The target is carbonic anhydrase.

Target sequence: MEKKQLQHQNETFLKEMREQDPHFFEKLKEGQQPEMFVLACSDSRVSPSVITNMPLGKMFIHRNIANQVNVADESFTASLYYALKHLKVADILILGHTSCGGVRAAAEGNTEDALAPWLASVRESLGGAACEGLGEAASIKNVKTQMERLEKHPVYQQYGQGVSIVGAVFHVESGEIEWMN

Starting minibinder sequence: PTEDDVAELRAEMRRRSPGASPEAIARAEGSFDIIQDALRGGPPPEAEVRRELIADLLRAAIEMEADMTYIMRMIRGYRAFEAIMRERRKAAAQ

Backbone model:
Amino acid sequence: MEKKQLQHQNETFLKEMREQDPHFFEKLKEGQQPEMFVLACSDSRVSPSVITNMPLGKMFIHRNIANQVNVADESFTASLYYALKHLKVADILILGHTSCGGVRAAAEGNTEDALAPWLASVRESLGGAACEGLGEAASIKNVKTQMERLEKHPVYQQYGQGVSIVGAVFHVESGEIEWMN
Amino acid sequence: PTEDDVAELRAEMRRRSPGASPEAIARAEGSFDIIQDALRGGPPPEAEVRRELIADLLRAAIEMEADMTYIMRMIRGYRAFEAIMRERRKAAAQ
Repeated sequence: MEKKQLQHQNETFLKEMREQDPHFFEKLKEGQQPEMFVLACSDSRVSPSVITNMPLGKMFIHRNIANQVNVADESFTASLYYALKHLKVADILILGHTSCGGVRAAAEGNTEDALAPWLASVRESLGGAACEGLGEAASIKNVKTQMERLEKHPVYQQYGQGVSIVGAVFHVESGEIEWMN
Repeated sequence: PTEDDVAELRAEMRRRSPGASPEAIARAEGSFDIIQDALRGGPPPEAEVRRELIADLLRAAIEMEADMTYIMRMIRGYRAFEAIMRERRKAAAQ
């Protein structure tokens, strides 16, 4: 995709937003007060704001391969800390999806050196060797495991009082969201 | 080296410990014991134990209201420890 095409798409976006609310970007400039912290997969088909039709400013988003909660992940831990302590979001959404390449790679025992530590964590989320034969149920299992890990995450335990953990799976084949709770 | 970094992190925890619960400090002390013993050539901890080590350390740091600089150093020190344990397991398998 060329820089010119990206610029043109951005101009179209600006025109549409200004027609709907001429003060939209003045409001955004004042800062963010998102209602929700979202952990989603990095998969190109699962952009949280897009698939939920949420406007800019409503979601504080962290993305990684297979939507993992890892205490040793600096980036996730810092994002969770900021969302809870500073932004004071009301809810946390863990958003998985069907046909997840990271989940499939972990379930199949992929050992590529560059990904191995990450995929080992994903495989553990699926129950280790017991994950074989789960098929698309693996996405549901993964989200439920991340919800449990988040409940036990020290940042959440300290700053997450009153903050609900919600789990969901986006079905890439239909566009529908299945809620885990 | 990683061993020196871990020892420094432990000393800082002890200086800050009045801000955290005795239980959180006791768990963190046990976790530092395991990490430092393994770094000195003791048996590497099992996978289930390793997952609890960083959680214990982070919990204590958060209860002490440690700044993000200390928290990130602790996470990085733990990751360096994990890398060392991974390399030792590879070498032992040869």

All structures and outcomes below are computed, from predicted complexes assessed at the interface, and none is measured.

## Candidate 1: Arg76 and Tyr78

Binder helix 4 takes two mutations, Arg76 to Pro and Tyr78 to Trp. In the starting design, the initial reference, Arg76 forms a salt bridge with target Glu74 and Tyr78 rests against target Ala72.

Predicted affinity decreases sharply, and the reference stays. The binder cannot be placed reliably. Proline removes the charge and probably distorts the helix, though the larger tryptophan may contribute.

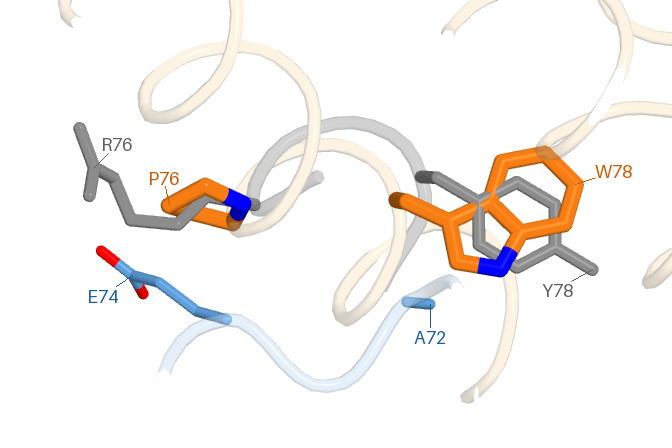
Arg76 to Pro and Tyr78 to Trp, with old side chains gray, new ones orange, and target Ala72 and Glu74 blue. Here and below, any dashes link polar atoms that lie close in one sampled model; some don't hold up in repeat predictions, and the text doesn't count them.

## Candidate 2: Arg51 and Glu63

The mutations are Arg51 to Pro in helix 3 and Glu63 to Phe in the following loop. Arg51 makes a salt bridge with target Glu124, while Glu63 grazes target Gln158.

Predicted affinity is essentially unchanged, and neither mutation is kept. Neither new residue holds a contact with the target, which suggests that this salt bridge is dispensable.

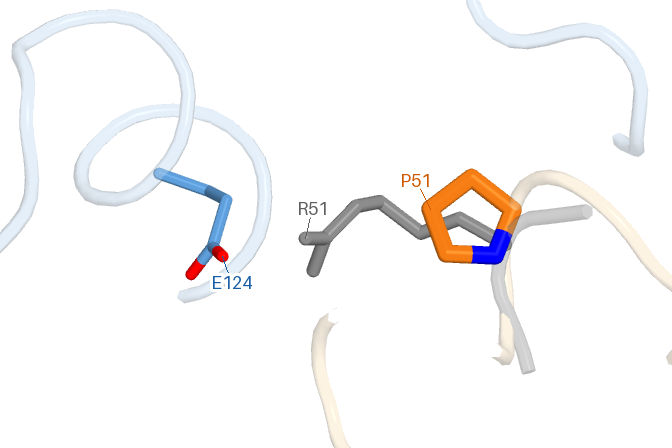
Arg51 to Pro, shown with target Glu124.

## Candidate 3: Pro44, Arg50, Met64 and Ile71

This candidate combines Pro44 to Gln and Met64 to Ser in loops, Arg50 to Lys in helix 3, and Ile71 to Phe in helix 4. None of the original residues contacts the target consistently.

The set is predicted to strengthen binding and becomes the reference. Of the four, only Phe71 reaches the target, lying against its Tyr81. Added aromatic packing is a plausible cause, although that mutation is not tested alone.

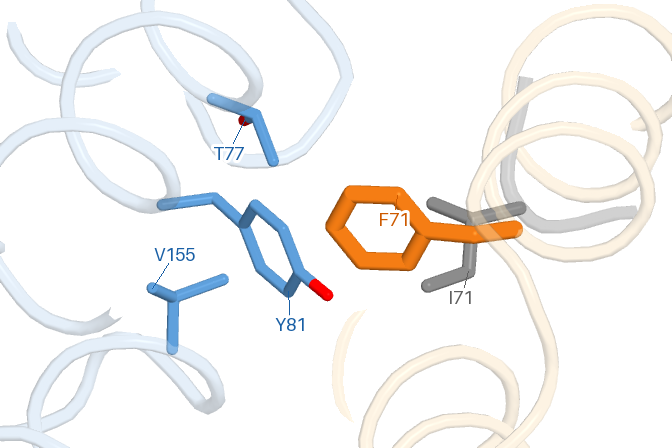
Ile71 to Phe, with target Thr77, Tyr81 and Val155.

## Candidate 4: Ala55, Arg59, Ile62 and Phe71

Ala55 to Trp and Arg59 to Trp in helix 3 accompany Ile62 to Glu in the loop and Phe71 to Leu. Ala55 and Arg59 touch target Pro154, and Arg59 hydrogen-bonds to target Gln157. Ile62 covers target Pro154, Val155, Gln158 and Tyr159, while Phe71 meets target Tyr81.

The candidate is expected to be a much weaker binder and is dropped. No dependable arrangement emerges. Two tryptophans may crowd target Pro154, and glutamate probably suits the largely nonpolar patch poorly.

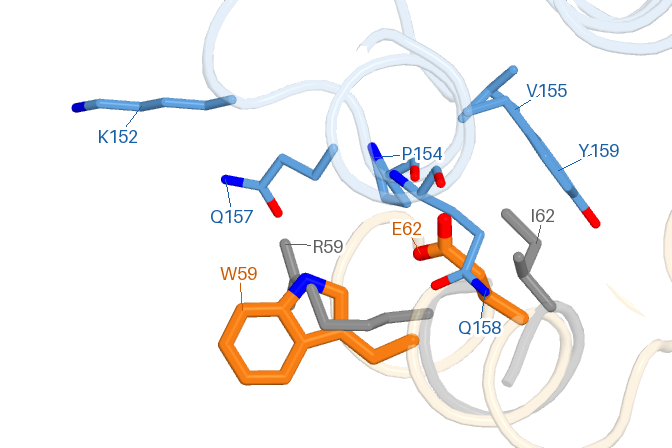
Ile62 to Glu and Arg59 to Trp, overlaid on the reference pose, with target Pro154, Val155, Gln157, Gln158 and Tyr159.

## Candidate 5: Ile34 and Ala60

Ile34 to Arg in helix 2 is paired with Ala60 to Phe in the loop after helix 3. Neither original residue engages the target.

The pair is predicted to weaken binding, so the reference stands. The new side chains make no lasting target contact, but binder Phe71 loses its packing against target Tyr81. The effect appears indirect.

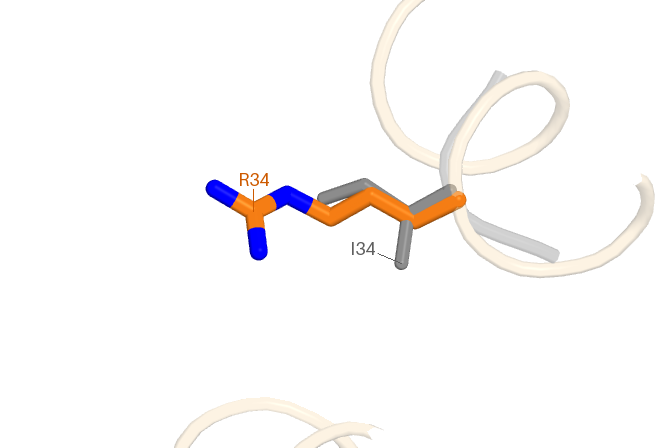
Ile34 to Arg, with no target residue near enough to draw.

## Candidate 6: Leu58, Arg59, Ile62 and Met72

The mutations are Leu58 to Phe and Arg59 to Tyr in helix 3, Ile62 to Thr in the loop, and Met72 to Phe in helix 4. The first three original residues converge on target Pro154, with Arg59 also bonding to target Gln157. Met72 lies against target Glu74 and Ala78.

These changes are predicted to destabilize the complex greatly and are discarded. The binder's position becomes uncertain. Rigid rings may fit poorly where flexible chains sat, and threonine offers less nonpolar surface than isoleucine.

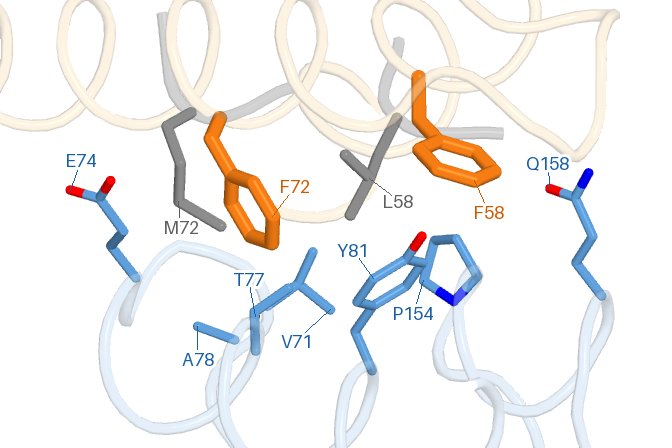
Met72 to Phe and Leu58 to Phe, with target residues including Val71, Glu74, Ala78 and Pro154.

## Candidate 7: Ile54 and Arg79

Ile54 to Leu in helix 3 comes with Arg79 to Tyr in helix 4. Both original residues touch target Ala72, and Ile54 also touches target Val71.

The candidate is far inferior by the score, and the reference is retained. Its contacts cannot be assigned reliably. Losing a positive charge near the target's acidic Asp73 and Glu74 may matter, as may leucine's different branching.

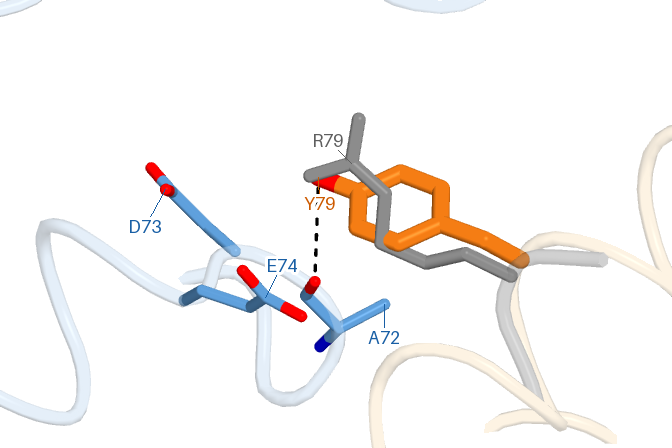
Arg79 to Tyr, with target Ala72, Asp73 and Glu74.

## Candidate 8: Ala47 and Arg51

Helix 3 receives Ala47 to His and Arg51 to Ala. Ala47 just reaches target Glu124. Arg51 forms a salt bridge with that glutamate but also sits near the like-charged target Arg149.

Predicted affinity decreases, and the pair is set aside. His47 only brushes target Glu124, and Ala51 loses contact. The missing bridge is an incomplete explanation, since candidate 2 loses it without a predicted cost.

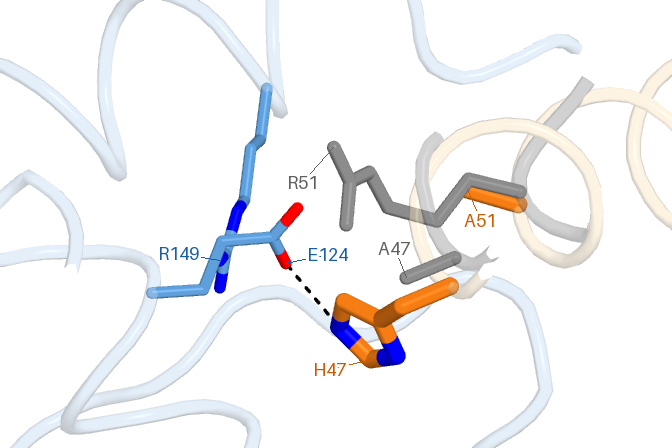
Arg51 to Ala and Ala47 to His, with target Glu124 and Arg149.

## Candidate 9: Ile34 and Ala61

Ile34 to Arg in helix 2 is now paired with Ala61 to Lys in the loop. Neither position has a persistent target contact in the reference.

Predicted affinity increases greatly, and this becomes the reference. Neither new residue engages the target, but the binder shifts. Its Leu57 now meets target Val71 and Ala72, and its Ile62 backbone hydrogen-bonds to target Gln158. Binder Arg51 leaves target Glu124 and Arg149, and binder Ile54 leaves target Ala72.

The gain probably comes from the new seating. Arg34 also appears in candidate 5, so its presence alone does not ensure a benefit.

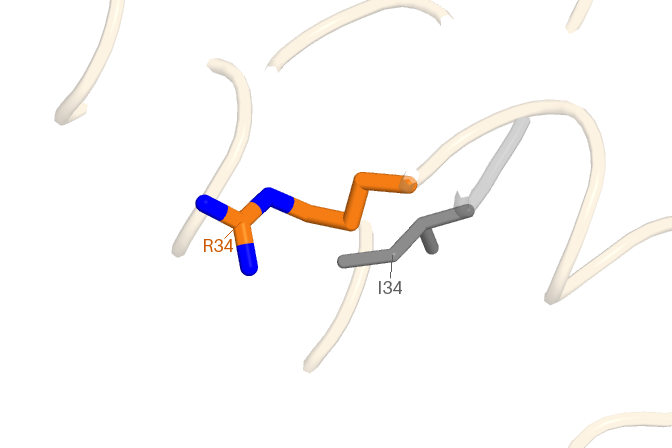
Ile34 to Arg, with the old binder overlaid on the new pose and no target residue within drawing range.

## Candidate 10: Ala60 and Tyr70

Ala60 to Phe in the loop accompanies Tyr70 to Ile in helix 4. Ala60 skims target Pro154, and Tyr70 has no regular target contact.

The pair is predicted to stabilize the complex and is carried into the reference. Neither residue adds contacts itself. However, binder Glu65 gains hydrogen bonds to target Tyr81 and Tyr159, and binder Ile62 trades its backbone bond to target Gln158 for packing against target Tyr159. A local loop adjustment may be responsible. Given candidate 5, any benefit of Phe60 seems to depend on context.

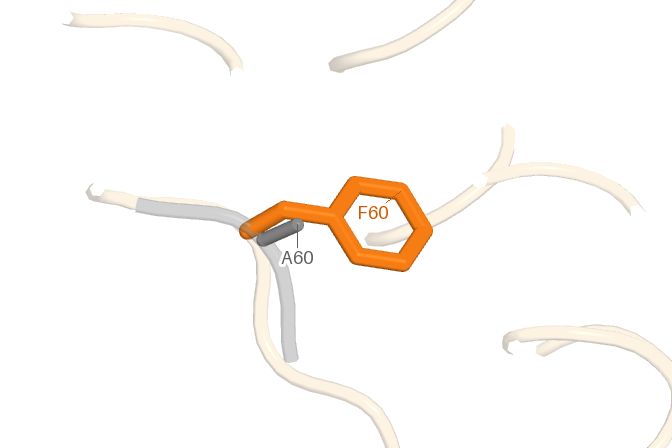
Ala60 to Phe, with no target residue close enough to show.

## Candidate 11: Pro18, Ser31, Asp67 and Thr69

The mutations are Pro18 to Glu in a loop, Ser31 to Ala in helix 2, and Asp67 to Ser and Thr69 to Val in helix 4. All four original residues lack steady target contacts.

A much weaker binder is expected, so none is adopted. The complex is poorly defined, and interface contacts offer no explanation. These residues may support the binder's own fold.

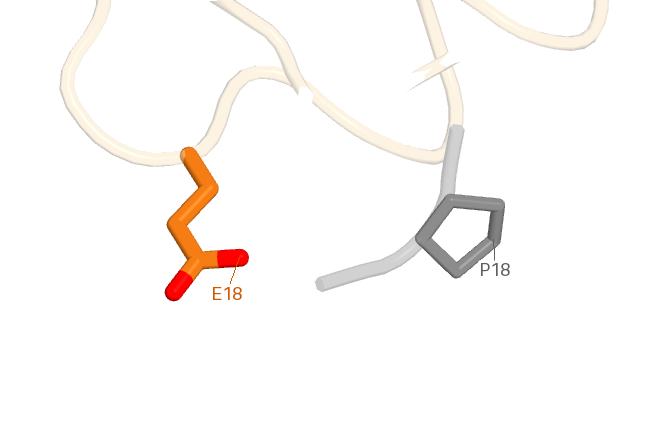
Pro18 to Glu, overlaid on the reference pose, with no target residue near enough to draw.

## Candidate 12: Phe60, Ile62, Arg76 and Glu82

The loop takes Phe60 to Val and Ile62 to Val, and helix 4 takes Arg76 to Glu and Glu82 to Gly. Ile62 covers the target's Pro154 patch, and Arg76 pairs with target Glu74. Phe60 and Glu82 lightly touch target Pro154 and Pro117, respectively.

The candidate is inferior by the score and is not kept. Val60 still grazes target Pro154, Gly82 loses contact, and Val62 scarcely reaches its patch. Glu76 puts negative charge beside target Glu74. Binder Glu65 loses its hydrogen bonds, although binder Phe71 gains target Val71. Looser packing and charge repulsion are likely contributors.

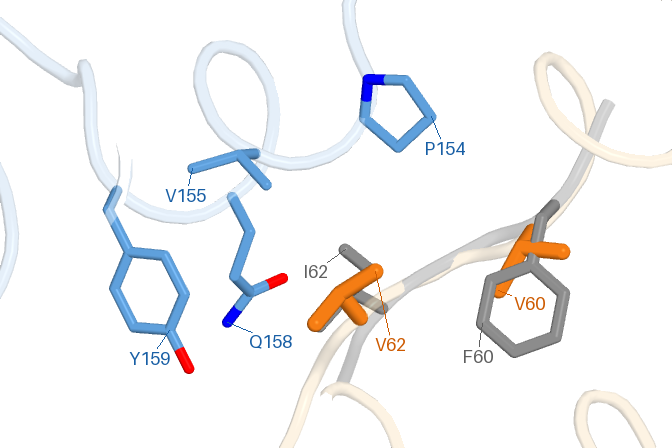
Ile62 to Val and Phe60 to Val, with target Pro154, Val155, Gln158 and Tyr159.

## Candidate 13: Ile54 and Glu65

Ile54 to Tyr in helix 3 joins Glu65 to Leu in helix 4. Ile54 touches target Val71. Glu65 hydrogen-bonds to target Tyr81 and Tyr159 and forms a salt bridge with target Lys85.

The mutations are predicted to weaken binding, leaving the reference in place. Tyr54 adds a hydrogen bond to target Asn70 and packing against target Ala72, but Leu65 only skims the two target tyrosines. Binder Ile62 loses target Tyr159, and binder Phe71 exchanges target His153 for Val71. Losing the glutamate's polar network probably outweighs the gains.

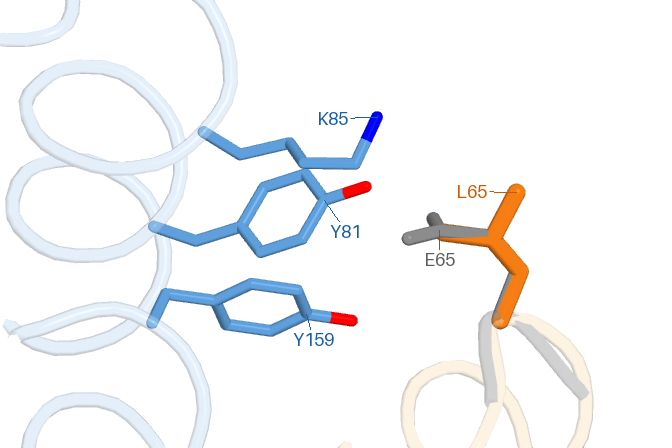
Glu65 to Leu, with target Tyr81, Lys85 and Tyr159.

## Candidate 14: Phe60 and Glu63

Both mutations, Phe60 to Val and Glu63 to Tyr, lie in the loop. The original residues make glancing contact with target Pro154 and Gln158, respectively.

Predicted affinity decreases steeply, and the pair is rejected. No trustworthy placement is found. Such marginal contacts do not explain the result, particularly as candidate 2 tolerates an aromatic residue at position 63.

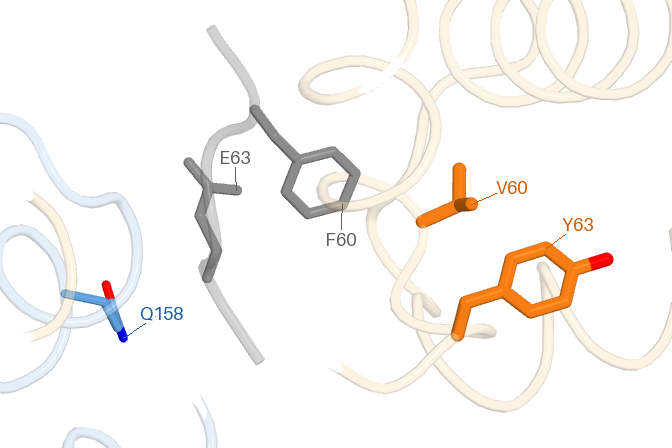
Glu63 to Tyr and Phe60 to Val, overlaid on the reference pose, with target Gln158.

## Candidate 15: Ile62 and Phe71

This candidate carries Ile62 to His in the loop and Phe71 to Met in helix 4. Both original residues press against target Pro154 and Val155. Ile62 also reaches target Gln158 and Tyr159, and Phe71 reaches target Thr77 and His153.

The pair is predicted to destabilize the complex severely, and the reference holds. The binder has no well-defined position. A more polar histidine and a flexible methionine probably cover this shared nonpolar surface less well, though their effects cannot be separated.

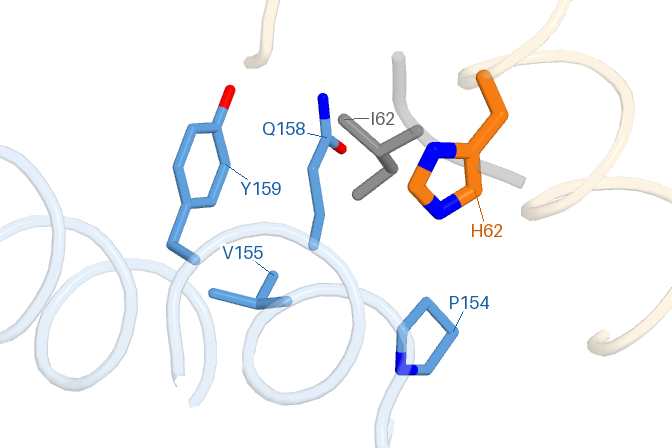
Ile62 to His, with target Pro154, Val155, Gln158 and Tyr159.

## Candidate 16: Arg16 and Asp67

Arg16 to Leu in helix 1 is combined with Asp67 to Ser in helix 4. Neither original residue maintains contact with the target.

By the score, the candidate is far inferior, and it is dropped. Its binding geometry is unresolved. Asp67 to Ser is shared with candidate 11, hinting that the aspartate stabilizes the start of helix 4, but the mutation is never isolated.

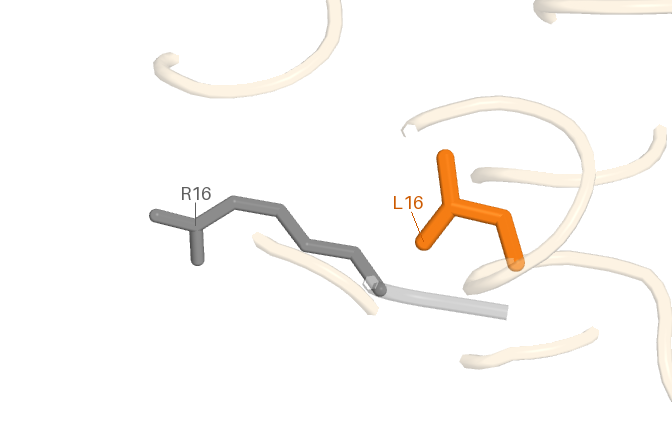
Arg16 to Leu, overlaid on the reference pose, with no target residue in drawing range.

## Candidate 17: Leu58, Glu65, Phe71 and Arg76

Leu58 to Glu in helix 3 accompanies Glu65 to Thr, Phe71 to Ala and Arg76 to Met in helix 4. Leu58 touches target Val71, and Glu65 bonds to target Tyr81, Lys85 and Tyr159. Phe71 sits against target Thr77, His153, Pro154 and Val155, while Arg76 pairs with target Glu74.

The set is predicted to weaken binding greatly and is not adopted. Glu58 and Thr65 make only faint contacts, and Ala71 holds none. Met76 still lies against target Glu74 but cannot form a salt bridge. The combined loss of packing and charge pairing is the likely cause.

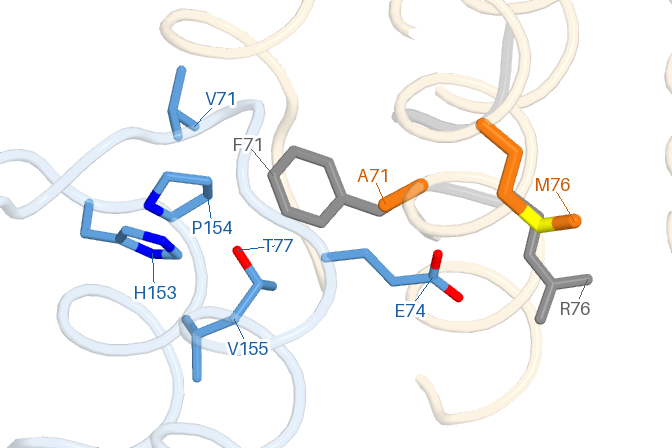
Phe71 to Ala and Arg76 to Met, with target Val71, Glu74, Thr77, His153, Pro154 and Val155.

## Final design and target preferences

Candidate 10 is the best design overall and is expected to be a much stronger binder than the start. It carries Ile34 to Arg, Pro44 to Gln, Arg50 to Lys, Ala60 to Phe, Ala61 to Lys, Met64 to Ser, Tyr70 to Ile and Ile71 to Phe.

Final sequence: PTEDDVAELRAEMRRRSPGASPEAIARAEGSFDRIQDALRGGPQPEAEVKRELIADLLRFKIESEADMTIFMRMIRGYRAFEAIMRERRKAAAQ

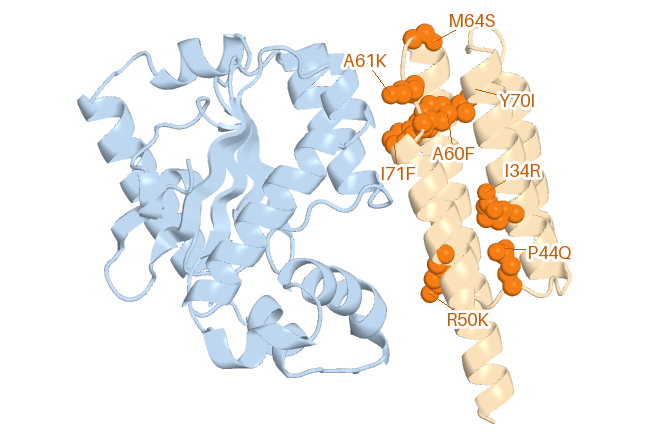
The final complex, with the target pale blue, the binder pale orange, and side chains that differ from the start as orange spheres.

The predictions favor nonpolar coverage of two neighboring target patches. Around target Pro154 and Val155, they favor isoleucine at binder position 62 and an aromatic ring at 71, supported by binder Met68. Target Val71 and Ala72 are covered by binder Ile54, Leu57, Leu58, Ile75 and Tyr78, with binder Met72 lying against target Glu74 and Thr77.

Around this packing, they favor complementary polar groups: glutamate at binder position 65 for target Tyr81, Lys85 and Tyr159, and arginines at binder positions 76 and 79 for target Glu74. The salt bridge to target Glu124 appears optional.

Because the mutations come in groups, each single-position preference is an inference. The predictions disfavor designs with smaller or more polar residues at binder position 62, no ring at 71, no carboxylate at 65, proline or negative charge at 76, or several new bulky rings facing target Pro154. They also favor leaving binder Asp67 in place, even though it has no steady contact with the target.